A binder for this site on the universal stress protein from Halobacteria faced a mixed chemical problem: a largely helical surface rich in acidic residues, interspersed with hydrophobic side chains and an arginine. All structures and effects on binding described here were computed, not measured in a laboratory.

Target sequence: MAILAAIDETERSERVVEVANDLATTYDDPLVALHVVPDDEYRAHKESLEDIPGMEDFSLSQQADSAKRFAQQFVIETVDVDTERLRPRGRVGAVTDEILAEVDDLEPRYLVIGGRHRSPAGKVVFGSTAQRLLLDAGCPVVSQIVDGN

Starting design, a 93-residue minibinder: GINFLPIFFKFFLLFQGGLSIAAEKKGDKKIEEMKEKILKEIFDEIRKLIREKDKEKAKKFFEKLKEMVKEIFPNEEVQKAFLRLIDKFKKKV

Backbone model:
Amino acid sequence: MAILAAIDETERSERVVEVANDLATTYDDPLVALHVVPDDEYRAHKESLEDIPGMEDFSLSQQADSAKRFAQQFVIETVDVDTERLRPRGRVGAVTDEILAEVDDLEPRYLVIGGRHRSPAGKVVFGSTAQRLLLDAGCPVVSQIVDGN
Amino acid sequence: GINFLPIFFKFFLLFQGGLSIAAEKKGDKKIEEMKEKILKEIFDEIRKLIREKDKEKAKKFFEKLKEMVKEIFPNEEVQKAFLRLIDKFKKKV
């Protein structure tokens, strides 16, 4: 079995990686680190690169490779991970859908996600992505909540 | 406070895409090793900028990237295009 960490482009993902690495080490499981590039960001990147000579053919697979590299570097720079344990993954699409598809393919022991919350009144509020993952993932979910203000 | 983190990670994802295309066309192991080193240096600096949240250091980092682009891409037309792209991201800081 494996531990799946869903990494986004925020500081919250540092704690996600720390928790996921601790779980992977504890269970002696592979650490699968996934980053999903949203479709609209892929299109913006493609548009930016199309103006550069020789780069007109920036593809979904190249964006997915870029996301994989991002996930790899994020983990390596966040925790002292065994490189043979780390399995970076990259996807392009609707973020929640792609995470759920990875869960279906991988069947992980745990999906580790971040939680965003507002705390002016001291309440924890999950974002729509976290809510959907908690409800729809076919595996146990660990949510690491990071304080707001 | 303006959060600069998404700007830098979006730049990383874009720049890595460009480097990957350049490496594929050359097929040179030296270019692949240089790509790995450069991407590590960029990502490490991004992490420092996240922790420090220093706008002036962020702008100086983009200037360092311009010098790296000149070493990576000898084709003048490609080089100029990347320099303009870096300046667009710098303005968002």

The starting design could not be placed reliably on the target. Each variant was made from, and compared with, the best design so far.

In the predictions, F43M appeared to compromise binding. Neither phenylalanine nor methionine at this position in binder helix 2 gave a dependable complex, so contacts could not explain the decline.

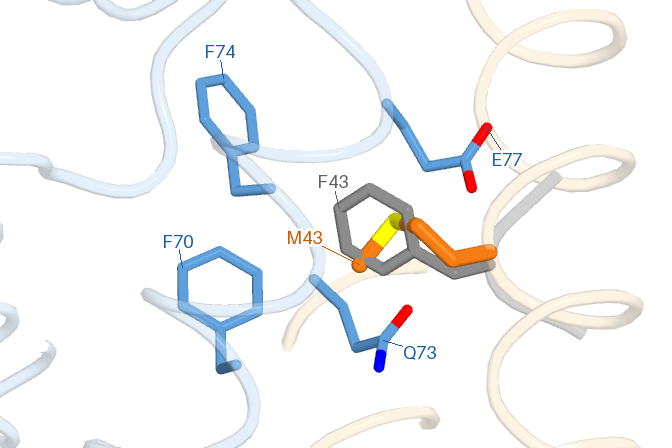
F43M beside target Phe70, Gln73, Phe74 and Glu77, with the old side chain gray, the new one orange and target residues blue. Here and below, any dashes link polar atoms that lie close in one sampled model; only those that persist from model to model count as bonds in the text.

The computed effect of Q16K with F82Y was detrimental. The changes added a positive charge to binder helix 1 and a hydroxyl to helix 4, but the placement remained uncertain and neither could be singled out.

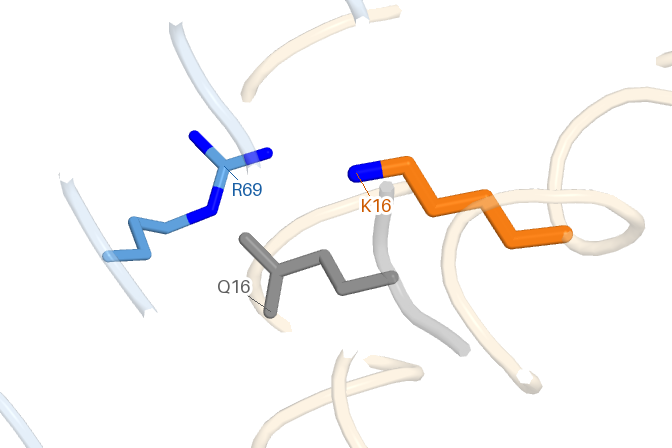
Q16K near target Arg69, with the old binder laid onto the new pose.

By the model's reckoning, the L13D variant was a weaker binder than the starting design. Replacing a hydrophobic side chain in helix 1 with a carboxylate may have removed useful nonpolar surface, although there was no reliable complex to confirm this.

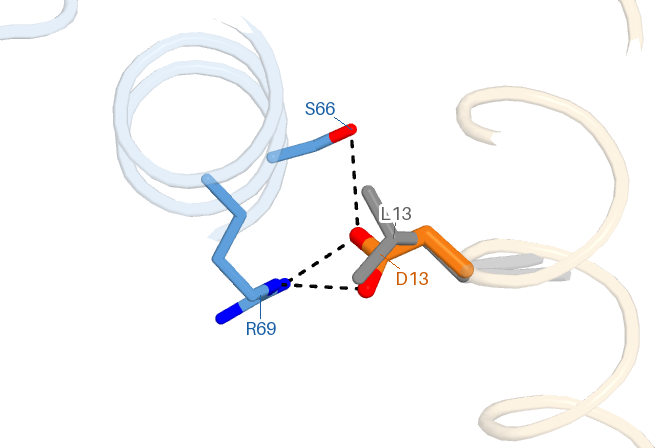
L13D near target Ser66 and Arg69, with the old binder laid onto the new pose.

Q16E left the binder's predicted hold on the target about as it was. Exchanging an amide for an acid of similar length did not settle the placement, and the starting design was retained.

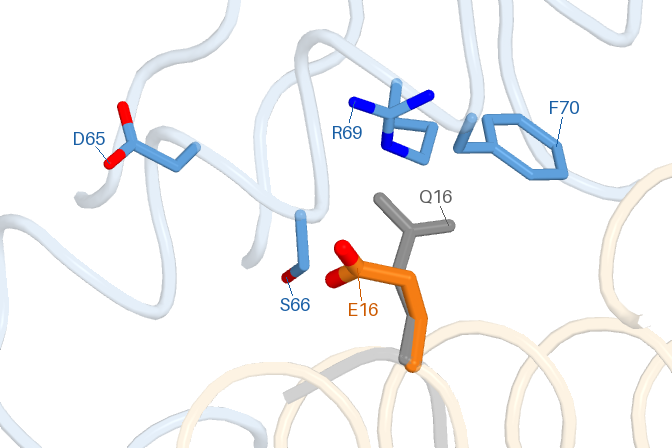
Q16E beside target Asp65, Ser66, Arg69 and Phe70.

As modelled, F9I appeared to boost binding. The binder now took up a defined position, with its Ile9 in helix 1 resting against target Glu9 and Phe70. The smaller, branched side chain may have fitted there more easily than an aromatic ring. F9I was carried forward.

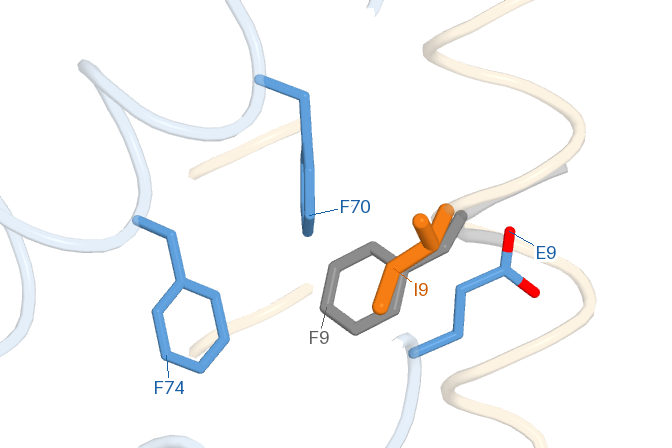
F9I beside target Glu9, Phe70 and Phe74.

The predicted effect of Q16N with K35R was strongly detrimental. Binder Gln16 had lain against target Ser66 and Arg69, while binder Lys35 in helix 2 sat near the like charge of that arginine. With a shorter amide and a bulkier cation, the complex became uncertain again, and either change could have been responsible.

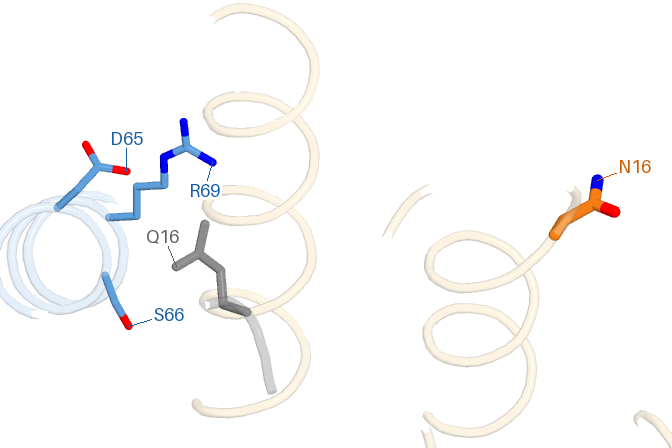
Q16N near target Asp65, Ser66 and Arg69, with the variant laid onto the earlier design's pose.

The model rated the G18I variant a weaker binder than the best design so far. Gly18 in binder helix 1 had only grazed target Leu49 and Met55. Isoleucine would seem to suit such nonpolar neighbours, yet the variant could not be placed reliably, a result the contacts did not explain.

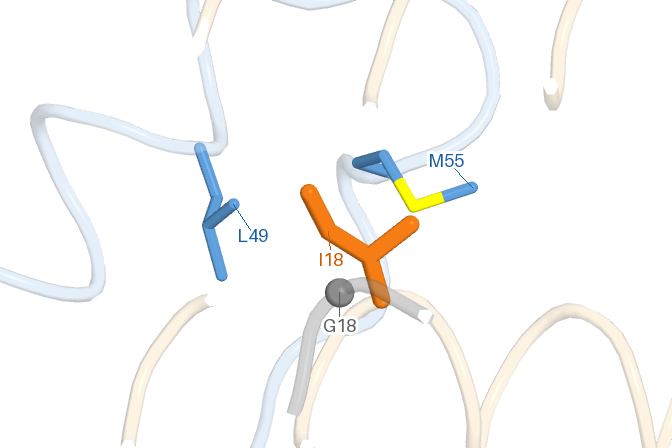
G18I beside target Leu49 and Met55.

E77Y left the modelled hold on the target far looser. The binder's Glu77, in helix 4, had rested against target Pro53, whereas tyrosine gave no dependable complex. That lost contact was too little to explain so large a decline.

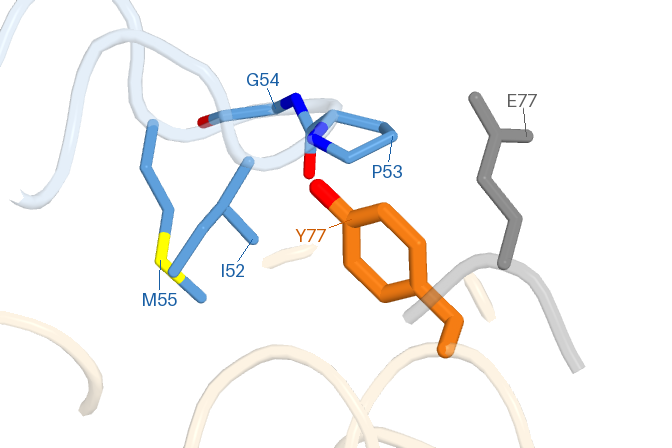
E77Y near target Ile52, Pro53, Gly54 and Met55, with the variant laid onto the earlier design's pose.

In the predictions, Q16D appeared to boost binding greatly. Where glutamine had simply touched target Ser66 and Arg69, binder Asp16 formed a hydrogen bond to the serine and a salt bridge with the arginine. Elsewhere, binder Arg47 gained a hydrogen bond to the backbone of target Glu77, and binder Phe82 met target Leu49. A negative charge on a short side chain probably suited this spot, since the longer glutamate had been neutral, albeit before F9I. Q16D was carried forward.

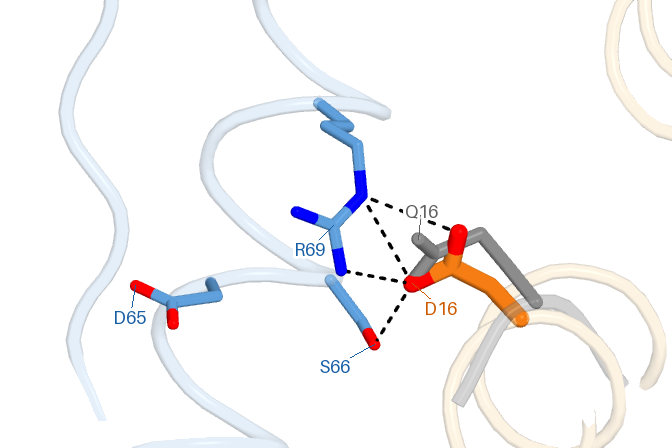
Q16D beside target Asp65, Ser66 and Arg69.

The computed effect of P6K with K10D, both in helix 1, was neutral. Binder Pro6 had hardly reached target Glu9, whereas Lys6 formed salt bridges with target Glu9 and Glu41. Binder position 10, however, lost its own bridge to Glu9 and now placed an acid near Glu41, while still hydrogen bonding to target His45. Binder Val78 and Phe82 also lost contact with target Ile52 and Leu49, respectively. Gains and losses may have cancelled, and the pair was not kept.

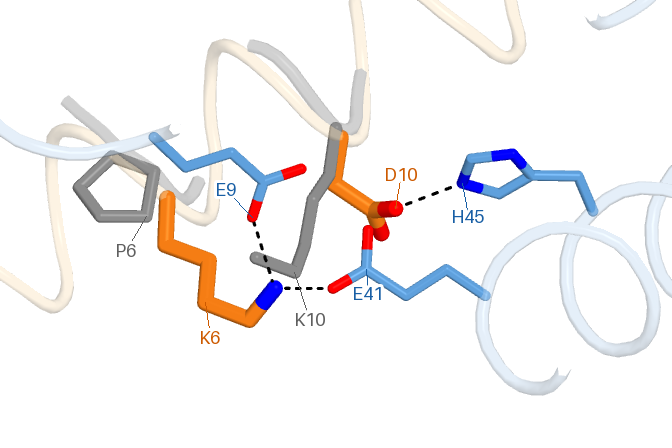
P6K and K10D beside target Glu9, Glu41 and His45.

By the model's reckoning, the variant combining L13F and G18I was a far stronger binder than the best design so far. Binder Leu13 had contacted target His35, Val37, Ser66 and Ala67; Phe13 kept Val37 and Ser66 and reached the rings of His45 and Phe70. Binder Ile18 settled against target Leu49 and Met55, which glycine had only brushed. Binder Ser20 and Lys40 gained contacts with target Gln62 and Gln73, while some others were lost, including the salt bridge from binder Lys10 to target Glu9.

Fuller hydrophobic packing plausibly drove the gain. Because G18I alone had fared worse in an earlier design and L13F was not tested alone, neither could take the credit. Both were carried forward.

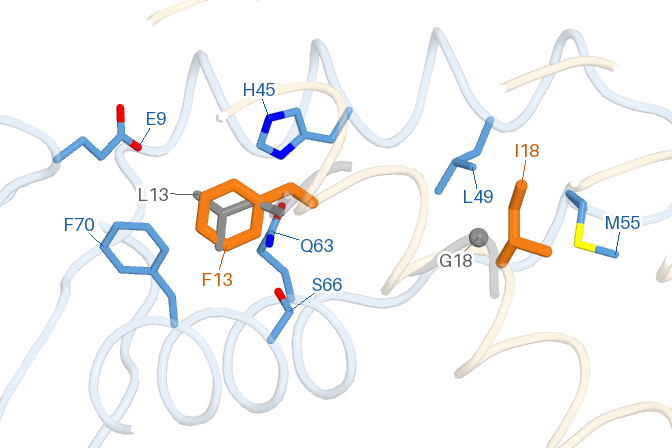
L13F and G18I among target His45, Leu49, Met55, Ser66 and Phe70.

K40N left the predicted hold essentially unchanged. Asn40 in binder helix 2 kept the lysine's contact with target Gln73 and added a hydrogen bond to it. Such a bond may do little more than replace one to water, and the change was not kept.

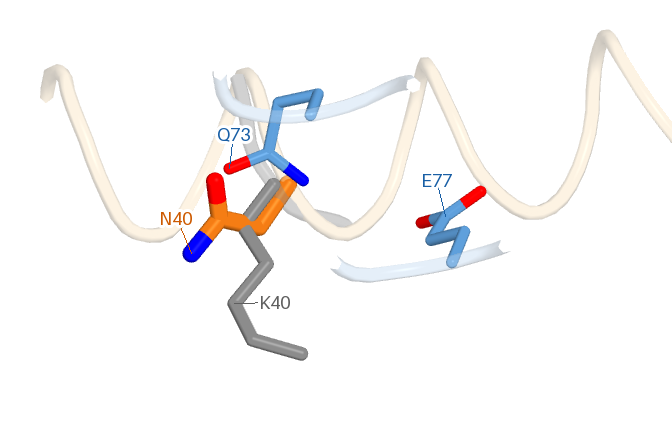
K40N beside target Gln73 and Glu77.

As modelled, D44K appeared to strengthen binding. Asp44 in binder helix 2 had held its negative charge close to target Glu77. Lys44 kept the contact without forming a salt bridge, so relief of repulsion was the likely benefit. The binder's own Glu77 also met target Gly54, while binder Ser20 lost a backbone hydrogen bond to target Gln62. D44K was carried forward.

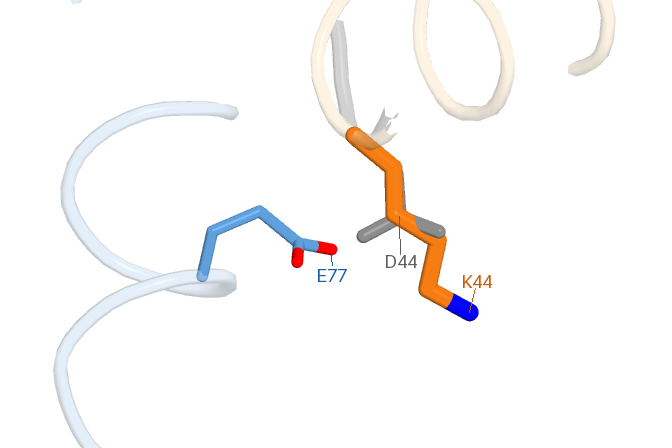
D44K beside target Glu77.

The predicted effect of K40R with R84I was neutral. Binder Arg40 lay against target Gln73 as lysine had. In binder helix 4, Ile84 preserved the contact with target Ile52 but gave up the arginine's hydrogen bond to the backbone of target Asp51. Binder Arg47 and Glu77 also lost packing against target Glu14 and Gly54. Neither change was kept.

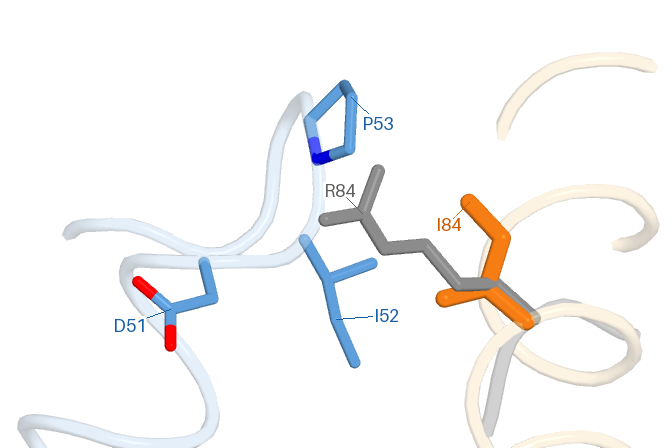
R84I beside target Asp51, Ile52 and Pro53.

The model rated the variant with K10Q and R51Y about as good a binder as the best design so far. Binder Lys10 had leaned on target His45, whereas Gln10 only skimmed His45 and Ser48. In helix 2, binder Tyr51 replaced the arginine's salt bridges to target Glu11 and Glu14 with a hydrogen bond to Glu14. Those bridges thus seemed dispensable here, though the pair was not adopted.

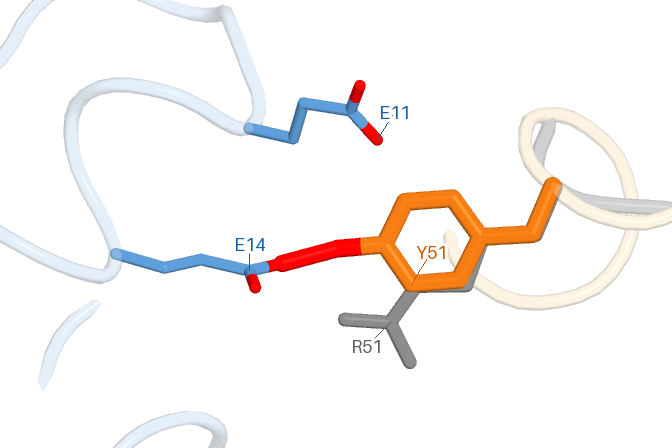
R51Y beside target Glu11 and Glu14.

R84N left the computed hold much as it was. Binder Asn84 made no lasting contact with the target, losing the arginine's interactions with Asp51 and Ile52, which suggested that this position contributed little. Arginine was retained.

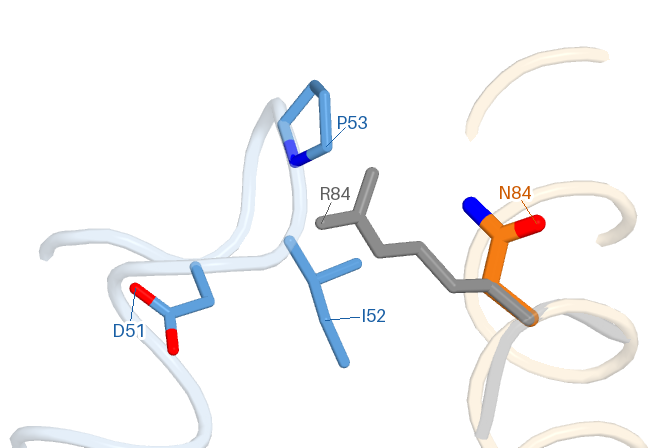
R84N beside target Asp51, Ile52 and Pro53.

In the predictions, L5I with F13Q appeared to compromise binding severely. In helix 1, binder Ile5 rested on target Glu9, which leucine had only grazed. Binder Gln13 still touched target His45 and hydrogen bonded to Gln63, but lost the ring's contacts with Val37, Ser66 and Phe70. Binder Asp16 regained a hydrogen bond to target Ser66, and binder Arg51 lost its bridge to target Glu11. Lost aromatic packing was a plausible cause, although the changes were not separated. Neither was kept.

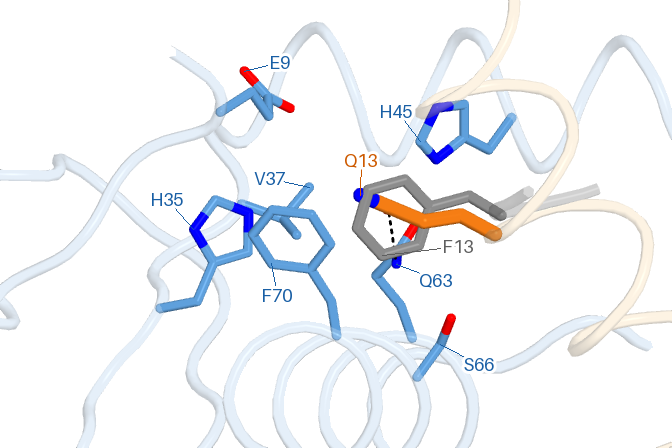
F13Q among target Val37, His45, Gln63, Ser66 and Phe70.

The modelled effect of E77F was neutral. The binder's Glu77 had touched target Gly54, whereas Phe77 found no stable partner and was not kept. Since tyrosine here had fared far worse in an earlier design, aromatic bulk alone could not explain both results.

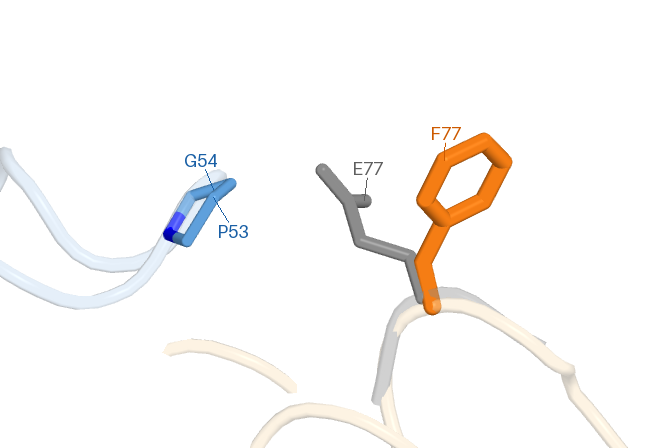
E77F beside target Pro53 and Gly54.

The best design overall carried F9I, L13F, Q16D, G18I and D44K. It ranked far above the starting design, and its interface was predicted with confidence.

Final sequence: GINFLPIFIKFFFLFDGILSIAAEKKGDKKIEEMKEKILKEIFKEIRKLIREKDKEKAKKFFEKLKEMVKEIFPNEEVQKAFLRLIDKFKKKV

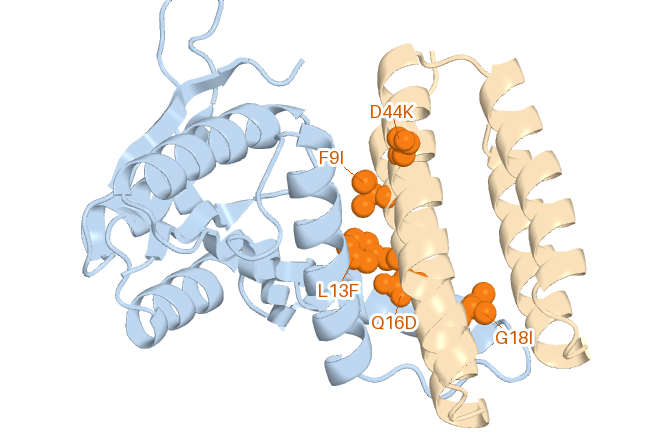
The whole final complex, with the target pale blue, the binder pale orange and the side chains that differ from the start as orange spheres.

The predictions favored a binder whose helix 1 presented a fitted hydrophobic face: isoleucine rather than phenylalanine at position 9 against target Phe70, and an aromatic ring at 13 among target Val37, His45 and Phe70, together with isoleucine at 18 against target Leu49 and Met55. Binder Phe12, Leu14 and Ile21 extended this face but were never varied. In helix 2, phenylalanine was preferred to methionine at 43, beside target Phe70 and Phe74.

Around this core, the predictions favored locally matched charges: a short acid at binder position 16 for target Ser66 and Arg69, and lysine at 44 facing target Glu77, with binder Arg47 bridging to target Glu14 nearby. Binder positions 10, 40, 51 and 84 tolerated the changes tried, and aromatic residues at 77 brought no gain. The features to avoid, as modelled, were a polar or charged side chain at 13, an acid facing target Glu77 and, less certainly, an amide or a positive charge at 16.